# Shaping a nanobody against Kribbella TnpV

The target is the TnpV protein from Kribbella, or possibly one domain of it: MNRYATTAMAYFRDYLPTRYAELDDPAEYFRDLGEQIQDRVVDLAPQLAGPDRPGEGFLAKTGRLNAARAQAEELVLSELLYSQKPEHEEQDLDPEAAAYYGDVNRTIQELHDAMKHALDDPEPIGRSSERE

The starting binder is a 117-residue nanobody (VHH): DVQLVESGGGVVQPGGSLRLSCVASGYIESIISMGWYRQAPGKEREKVAHINSRGRVTYADSAKGRFTISRDESKNTVYLQMNSLRPEDTAAYYCRAISIGRPSAYWGQGTLVTVSS

Computed backbone of the complex, before any changes:
Amino acid sequence: MNRYATTAMAYFRDYLPTRYAELDDPAEYFRDLGEQIQDRVVDLAPQLAGPDRPGEGFLAKTGRLNAARAQAEELVLSELLYSQKPEHEEQDLDPEAAAYYGDVNRTIQELHDAMKHALDDPEPIGRSSERE
Amino acid sequence: DVQLVESGGGVVQPGGSLRLSCVASGYIESIISMGWYRQAPGKEREKVAHINSRGRVTYADSAKGRFTISRDESKNTVYLQMNSLRPEDTAAYYCRAISIGRPSAYWGQGTLVTVSS
């Protein structure tokens, strides 16, 4: 599982617990979503960085490529993950909703603990793609 | 919305082969993975094979070594090649797609596979 999958899982746990509970295969979902995010970042970052610049030194180029990757990550996560708006924005206004989310959160914690071992895999080599 | 249409089911003798196809249409840009499930009479629906947008595949133990899932890169079509078929493979086979913005999977209507001597 790559770091984007871990980020997505944490976002679902904290902000989308009902949807988390409805996933019939959470490990598969987050792995697939994380890989799609990775692919989009790898594709987008070179476009944002632009072509090599005349006279640009190594440190300046490295900084430009790192900034481009950071911007790509922000855009892709916003589009694919954070566009899924939080479920809990109004729960503090309704005691019945708060009780419901308390039950959902307990279920999610149990699933999260079980899934943590199923999602362990080598970290992706995302930093090497930052130089392109 | 996404629509899924399966084809390729039929009747075949034990040891035979079939190739199932699933064509996705509609808002296919939201799909992150697709797969095949099956349901035999009186049993729960079970996963058979799965393929994600990167081409990573997984198989149920009952399918490993006999079934192959693949995808057409120029079309949103996923295939299930089923070889060395056995009577216990008799089931309705369903295509499934997972979308970013929807917690429920999309399902096709199913295609029947009957393995009988």
């Amino acid at each position: 599982m790559n770091r984007y999958a871990t980020t997505a899982m944490a976002y679902f746990r904290d902000y989308l617990p009902t949807r988390y509970a409805e996933l019939d295969d959470p490990a598969e979902y987050f792995r697939d979503l994380g890989e799609q995010i990775q692919d989009r970042v790898v594709d987008l970052a070179p476009q944002l960085a632009g072509p090599d610049r005349p006279g640009e030194g190594f440190l300046a180029k490295t900084g430009r490529l790192n900034a481009a990757r950071a911007q790509a990550e922000e855009l892709v996560l916003s589009e694919l993950l954070y566009s899924q708006k939080p479920e809990h924005e109004e729960q503090d206004l309704d005691p019945e909703a708060a009780a419901y989310y308390g039950d959902v959160n307990r279920t999610i914690q149990e699933l999260h603990d079980a899934m943590k071992h199923a999602l362990d895999d080598p970290e992706p080599i995302g930093r090497s793609s930052e130089r392109e | 919305d996404v629509q899924l249409v399966e084809s390729g089911g039929g009747v075949v003798q034990p040891g035979g082969s079939l190739r199932l196809s699933c064509v996705a249409s509609g808002y296919i840009e939201s799909i992150i993975s697709m797969g095949w499930y099956r349901q035999a009479p009186g049993k729960e629906r079970e996963k058979v094979a799965h393929i994600n947008s990167r081409g990573r595949v997984t198989y149920a133990d009952s399918a490993k070594g006999r079934f192959t899932i693949s995808r057409d890169e120029s079309k949103n079509t996923v295939y299930l090649q089923m070889n060395s078929l056995r009577p216990e493979d008799t089931a309705a086979y369903y295509c499934r797609a997972i979308s970013i913005g929807r917690p429920s999977a999309y399902w096709g209507q199913g295609t029947l596979v009957t393995v009988s001597s």

Residues are numbered sequentially along each chain, without an antibody numbering scheme. All structures and binding effects here are model predictions, and experiments might show otherwise.

The site is mostly helical and rich in acidic residues: target E22, E28, D32, E35 and D39 lie in helices, and D24 and D25 in a loop. Target Y29, L33 and L80 offer nonpolar surface. Initially, the binder's CDR2 meets the stretch from target E28 to D39, CDR1 and CDR3 share target Y29, and framework K47 pairs with target D25 and E28.

Every substitution is in the binder, and each trial is compared with the parent, the best design so far.

## Trial 1: S53G, R96N, S99R

Following S53G, R96N and S99R, the complex shows roughly unchanged predicted binding, and the parent stays. In CDR3, R96 forms salt bridges with target D24 and E28, which neutral asparagine cannot reproduce. The two serines only graze target Q36 and Y29, respectively. The variant has no reliable pose, so contacts cannot explain the tie.

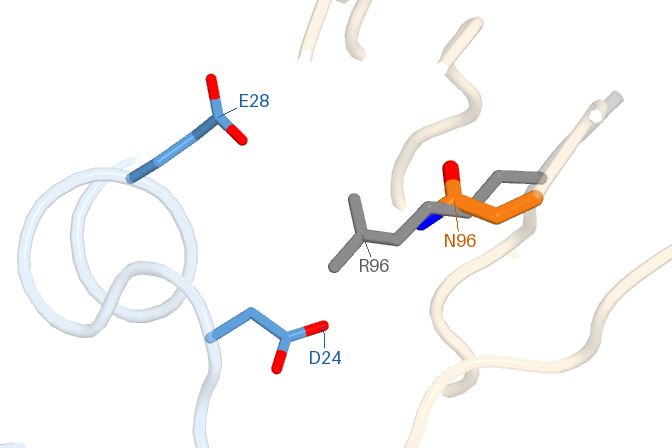
R96N beside target D24 and E28, with the old side chain gray, the new one orange and target residues blue. The close-ups each come from a single predicted structure, whose polar contacts are dashed; the text counts only contacts that most of the models share.

## Trial 2: R54Y, I100F

Predicted binding by the R54Y/I100F variant trails that of the parent. R54 in CDR2 lies against target E35 and forms a salt bridge with D39. I100 in CDR3 rests on target L80 and hydrogen-bonds to Y29 through its backbone. Either aromatic ring may fit poorly, but the variant's placement is too uncertain to tell.

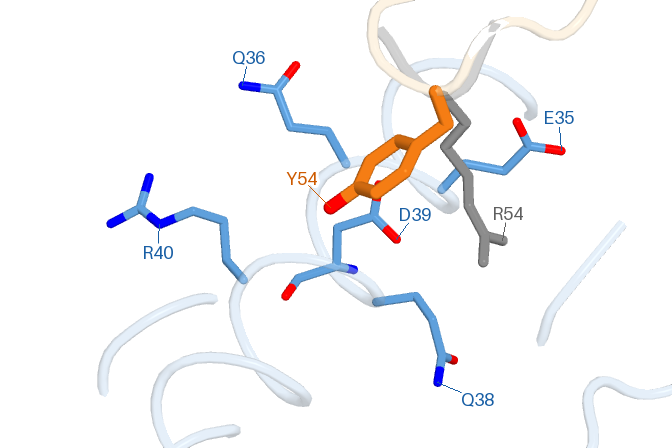
R54Y near target E35, Q36 and D39, with the variant laid onto the parent's pose.

## Trial 3: I31L, I100V, P103L

With I31L, I100V and P103L, the parent is expected to remain the better binder. I31 in CDR1 only brushes target Q36, while valine shortens the side chain facing target L80. P103 in CDR3 sits against target R19, and replacing proline could loosen that loop. No dependable pose emerges to separate these effects.

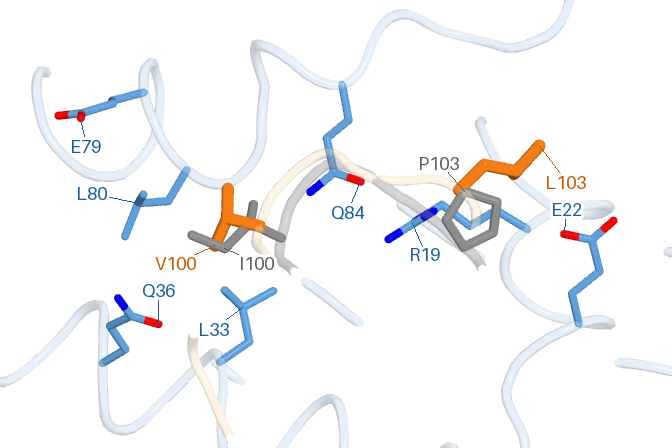
I100V and P103L among target residues including R19, E22, L80 and Q84.

## Trial 4: R54Q, I100K

After R54Q and I100K, modelled binding is impaired. Glutamine gives up the charge that pairs with target D39, and lysine brings a charge to the position beside nonpolar target L80. The latter is a plausible mismatch, though the model cannot place this variant with confidence.

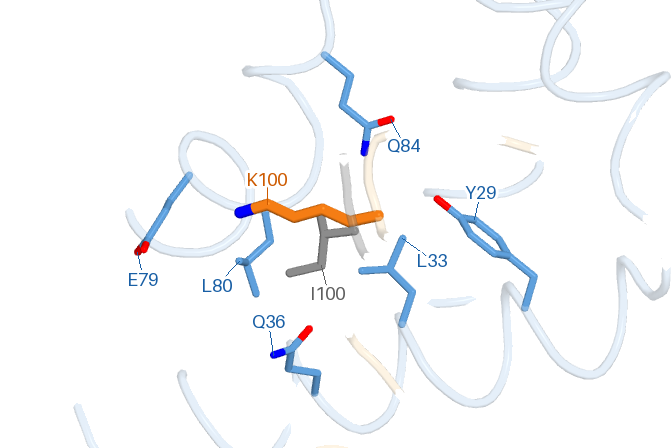
I100K with target Y29, L33, L80 and Q84 nearby.

## Trial 5: S33G, I98L

The S33G/I98L variant surpasses the parent in predicted binding and replaces it. In CDR1, glycine surrenders serine's hydrogen bond to target D32 and keeps only a faint contact. In CDR3, leucine retains the contact with target Y29 and also reaches E28, while binder S99 gains a backbone hydrogen bond to target Y29. The pair may let CDR3 settle more closely, although neither substitution can be credited alone.

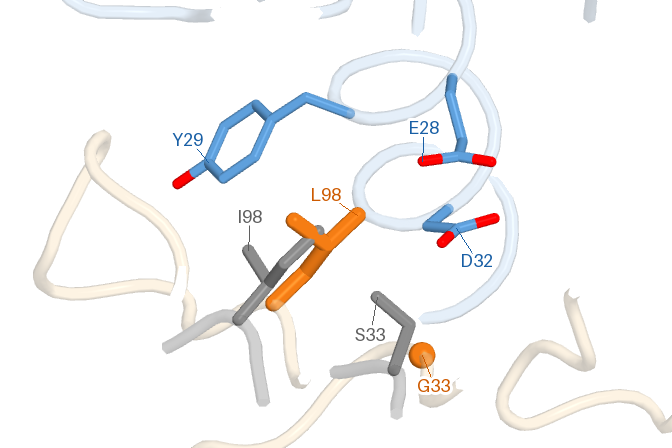
I98L and S33G beside target E28, Y29 and D32.

## Trial 6: R54G, L98I

Combining R54G with L98I is expected to match the parent, which is retained. Glycine loses the salt bridge and scarcely reaches target D39. Isoleucine keeps target Y29 but trades E28 for D32, and binder P103 loses a contact with target L23. The tie suggests that the salt bridge at position 54 is dispensable, unless the other substitution compensates.

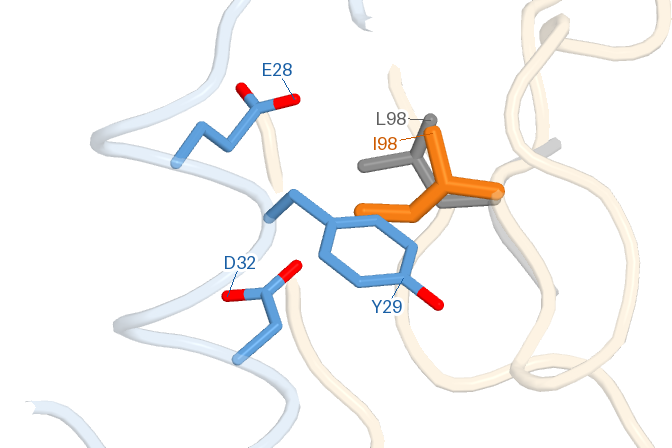
L98I next to target E28, Y29 and D32.

## Trial 7: R56I, P103A

Following R56I and P103A, predicted binding is severely impaired. R56 in CDR2 lies against target R31, a like charge, but also forms a salt bridge with E35. Isoleucine removes both the repulsion and the attraction. Alanine takes away the proline ring that meets target R19 and L23. With no trustworthy pose, either loss could be responsible.

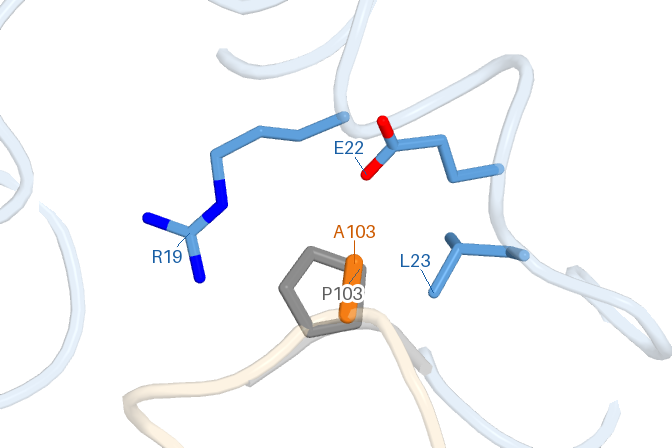
P103A near target R19, E22 and L23.

## Trial 8: E29S, R54V

Modelled binding by the E29S/R54V variant exceeds the parent's, so both substitutions carry forward. Valine still lies against target E35 and D39, without the salt bridge. Binder R56 adds close contact with target E35, while binder S53 loses a hydrogen bond to target Q36.

Position 29 in CDR1 makes no lasting contact before or after. Removing its negative charge might help near an acidic target, or compact valine might fit better at 54. The trial cannot distinguish the two.

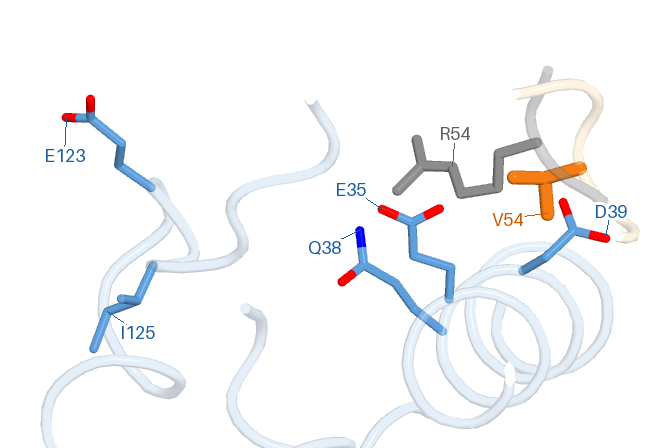
R54V with target E35, Q38, D39, E123 and I125.

## Trial 9: I31Y, I32R, P103V

If I31Y, I32R and P103V go ahead, the parent is predicted to be by far the better binder. I32 in CDR1 nestles against target Y29, D32 and L33, a partly nonpolar patch that may resist arginine. Tyrosine enlarges a peripheral residue, and valine replaces the proline touching target R19, E22 and L23. No credible pose is available to test these explanations.

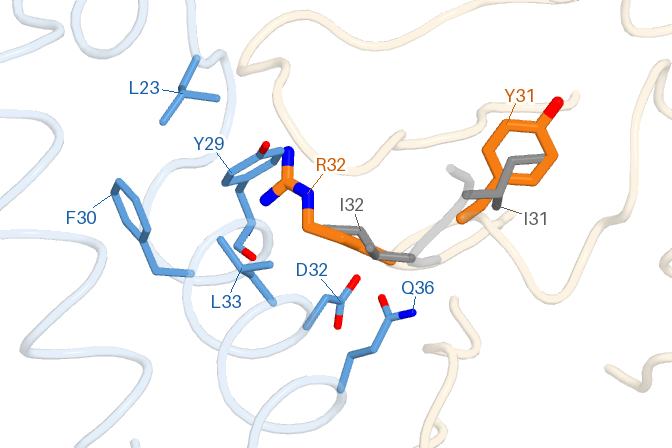
I32R and I31Y near target Y29, D32, L33 and Q36, with the variant laid onto the parent's pose.

## Trial 10: H50Y, V54Q

With H50Y and V54Q, the complex shows much weaker predicted binding. H50 in CDR2 rests against target E28 and hydrogen-bonds to D32, a geometry that the longer tyrosine may not preserve. Glutamine replaces valine's compact contact with target E35 and D39 with a flexible polar chain. The variant's position is unresolved.

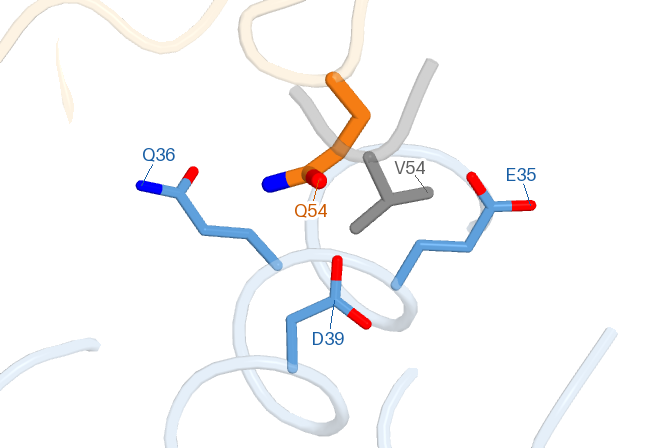
V54Q beside target E35, Q36 and D39.

## Trial 11: R96V, S99M

The R96V/S99M variant falls far behind the parent in computed binding and has no settled pose. Valine cannot form salt bridges with target D24 and E28. Methionine adds bulk where the binder's backbone bonds to target Y29. Lost charge pairing is a tempting explanation, but trial 1 removes R96 and ties, so it may not be the whole cause.

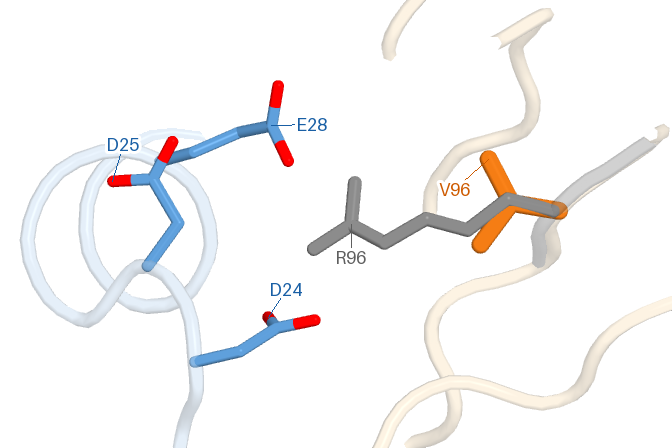
R96V near target D24, D25 and E28, with the variant laid onto the parent's pose.

## Trial 12: L98T, I100V, R102K

With L98T, I100V and R102K, the parent is predicted to be outperformed, and the variant takes its place. In CDR3, threonine keeps target Y29 but lets go of E28. Valine preserves the contact with target L80 and the backbone hydrogen bonds to Y29 and Q84. Lysine, like arginine, only skims target Y29.

These contacts do not explain the gain. I100V also appears in the losing variant of trial 3, a reminder that a combination's result does not describe each member.

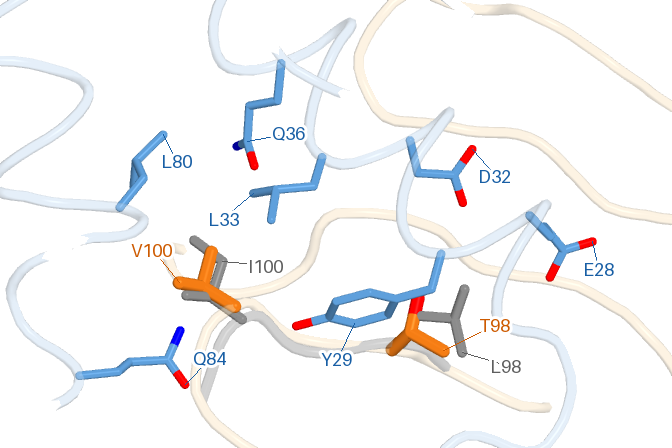
I100V and L98T among target residues including E28, Y29, L80 and Q84.

## Trial 13: I31S, V54N, S104L

Following I31S, V54N and S104L, modelled binding drops sharply, and no clear pose remains. Asparagine puts a polar amide where valine meets target E35 and D39. Positions 31 and 104 (CDR3) make only glancing contact with target Q36 and E22, respectively, so any effect there might act through loop shape.

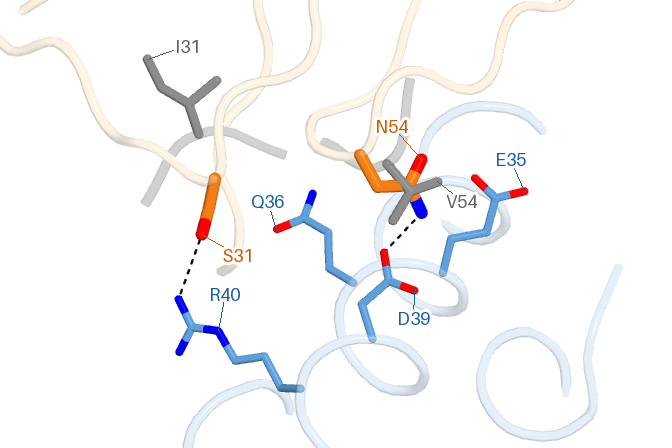
V54N and I31S near target E35, Q36, D39 and R40.

## Trial 14: V100I, G101Y, S104P

Predicted binding by the V100I/G101Y/S104P variant lies far below the parent's. The pose shifts: binder I100 now meets target Y82 and Y101, and the binder's new tyrosine meets target Y11 and Y15. P104 makes no steady contact, binder S99 loses its bond to target Y29, and binder P103 leaves target R19. Earlier parents accommodate I100, so the likelier cause is CDR3 reshaping from losing glycine or gaining proline.

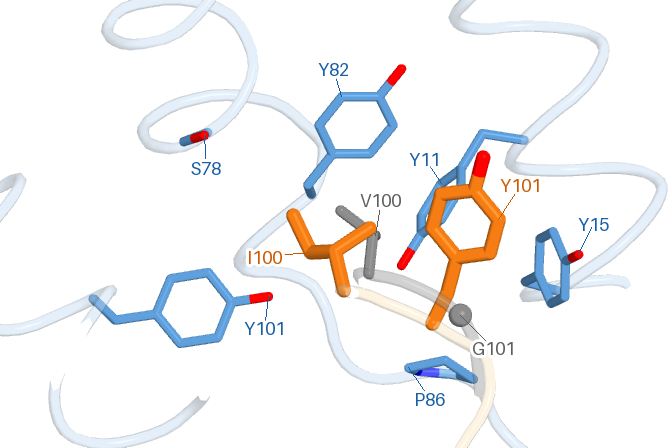
V100I and G101Y near target Y11, Y15, Y82 and Y101, with the parent laid onto the new pose.

## Trial 15: R96D, T98V

If R96D and T98V are made, the parent is expected to bind much better than the variant. Aspartate reverses the charge facing target D24 and E28, probably turning attraction into repulsion. Valine is close in shape to the threonine against target Y29 and seems the milder change, though there is no firm pose to confirm this.

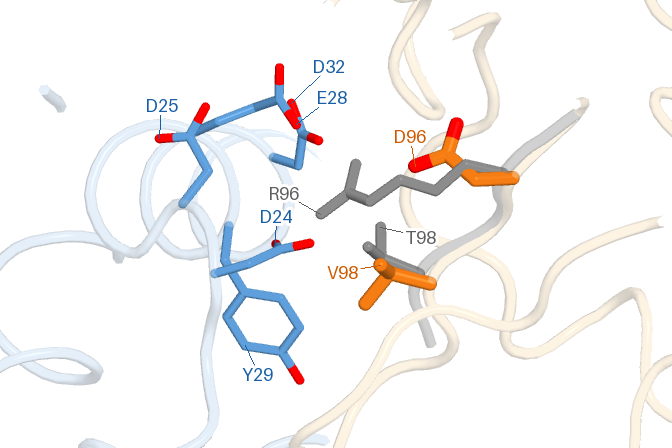
T98V and R96D near target D24, E28 and Y29, with the variant laid onto the parent's pose.

## Trial 16: I31L, H50Y, N52Y

After I31L, H50Y and N52Y, predicted binding is greatly impaired, and the variant cannot be placed reliably. In the parent, H50 hydrogen-bonds to target E28 and D32, and its CDR2 neighbor N52 to target D32 and E35. Two tyrosines may crowd this network. The leucine alters only a marginal contact with target Q36.

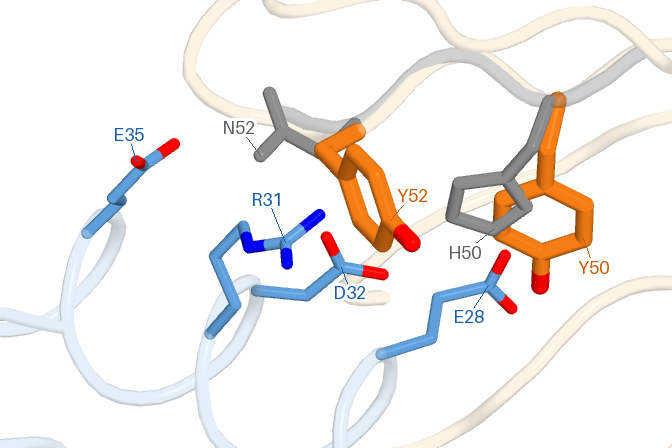
N52Y and H50Y near target E28, R31, D32 and E35, with the variant laid onto the parent's pose.

## Trial 17: I31F, S53W, S99D

The I31F/S53W/S99D variant trails the parent in modelled binding. Phenylalanine still only brushes target Q36, while tryptophan in CDR2 now lies firmly against it. Position 99 loses its backbone hydrogen bond to target Y29 and gains a negative charge near an acidic surface. Those costs may outweigh the added contact.

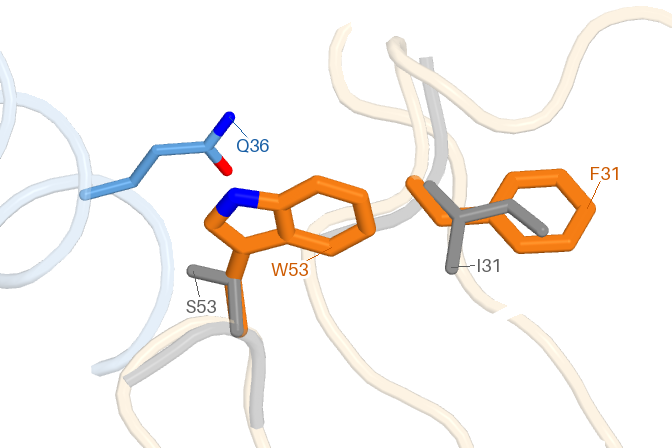
S53W and I31F beside target Q36, with the parent laid onto the new pose.

## Trial 18: I31V, V54F, G101N

With I31V, V54F and G101N, the parent is predicted to remain much the stronger binder. Phenylalanine adds target Q36 to its contacts with E35 and D39, and binder V100 gains target L33. V31 loses its slight contact with target Q36, and N101 grazes target Q84 but no longer R19. The contacts do not account for so large a decline, though bulk at 54 or the loss of a flexible glycine might.

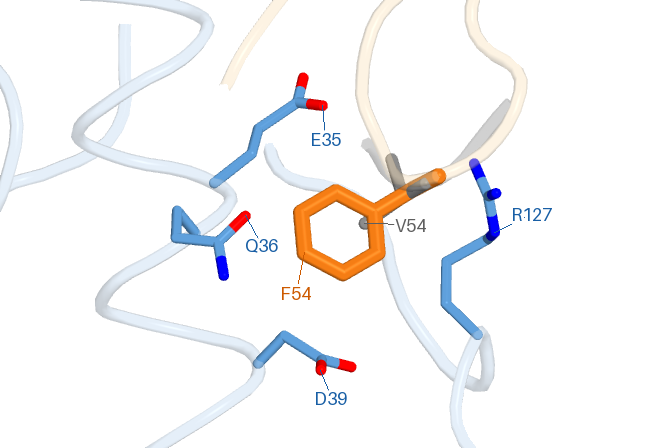
V54F near target E35, Q36, D39 and R127, with the parent laid onto the new pose.

## What the target wants from a binder

The best design comes from trial 12: DVQLVESGGGVVQPGGSLRLSCVASGYISSIIGMGWYRQAPGKEREKVAHINSVGRVTYADSAKGRFTISRDESKNTVYLQMNSLRPEDTAAYYCRATSVGKPSAYWGQGTLVTVSS

It carries E29S, S33G, R54V, I98T, I100V and R102K. Its predicted binding is far better than the starting design's, and its interface is modelled with confidence.

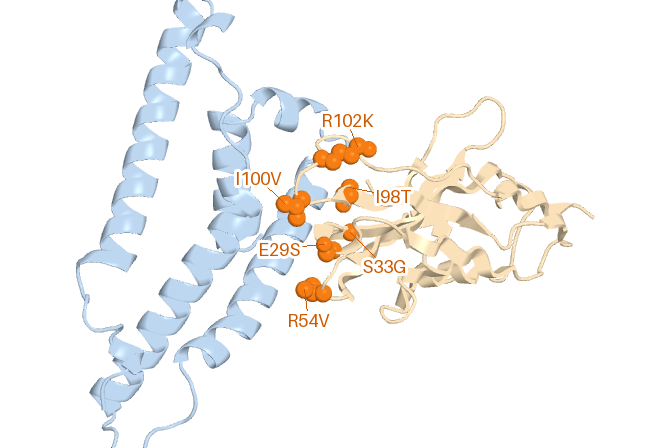
The final complex, with the target pale blue, the binder pale orange and side chains that differ from the start as orange spheres.

The predictions favor keeping positive charges opposite the target's acids: binder K47 (never varied) with target D25 and E28, binder R96 with target D24 and E28, and binder R56 with target E35. Binder H50 and N52 supply compact hydrogen-bonding groups around target D32. Yet not every acid needs a charged partner, since valine serves at binder position 54 beside target D39.

Around target Y29, L33 and L80, the predictions favor modest, uncharged side chains, with binder I32, T98 and V100 providing the fit. The binder's backbone at 99 and 100 bonds to target Y29, and at 100 also to Q84. Binder G101 and P103 appear worth preserving, the proline resting against target R19 and E22.

The modelled results argue against aromatic rings at binder positions 50, 52 and 54, amides at 54, positive charges at 32 and 100, and acids at 96 and 99. No variant replacing binder I31 improves on its parent, either. Because every trial combines substitutions, these preferences are inferences rather than isolated effects.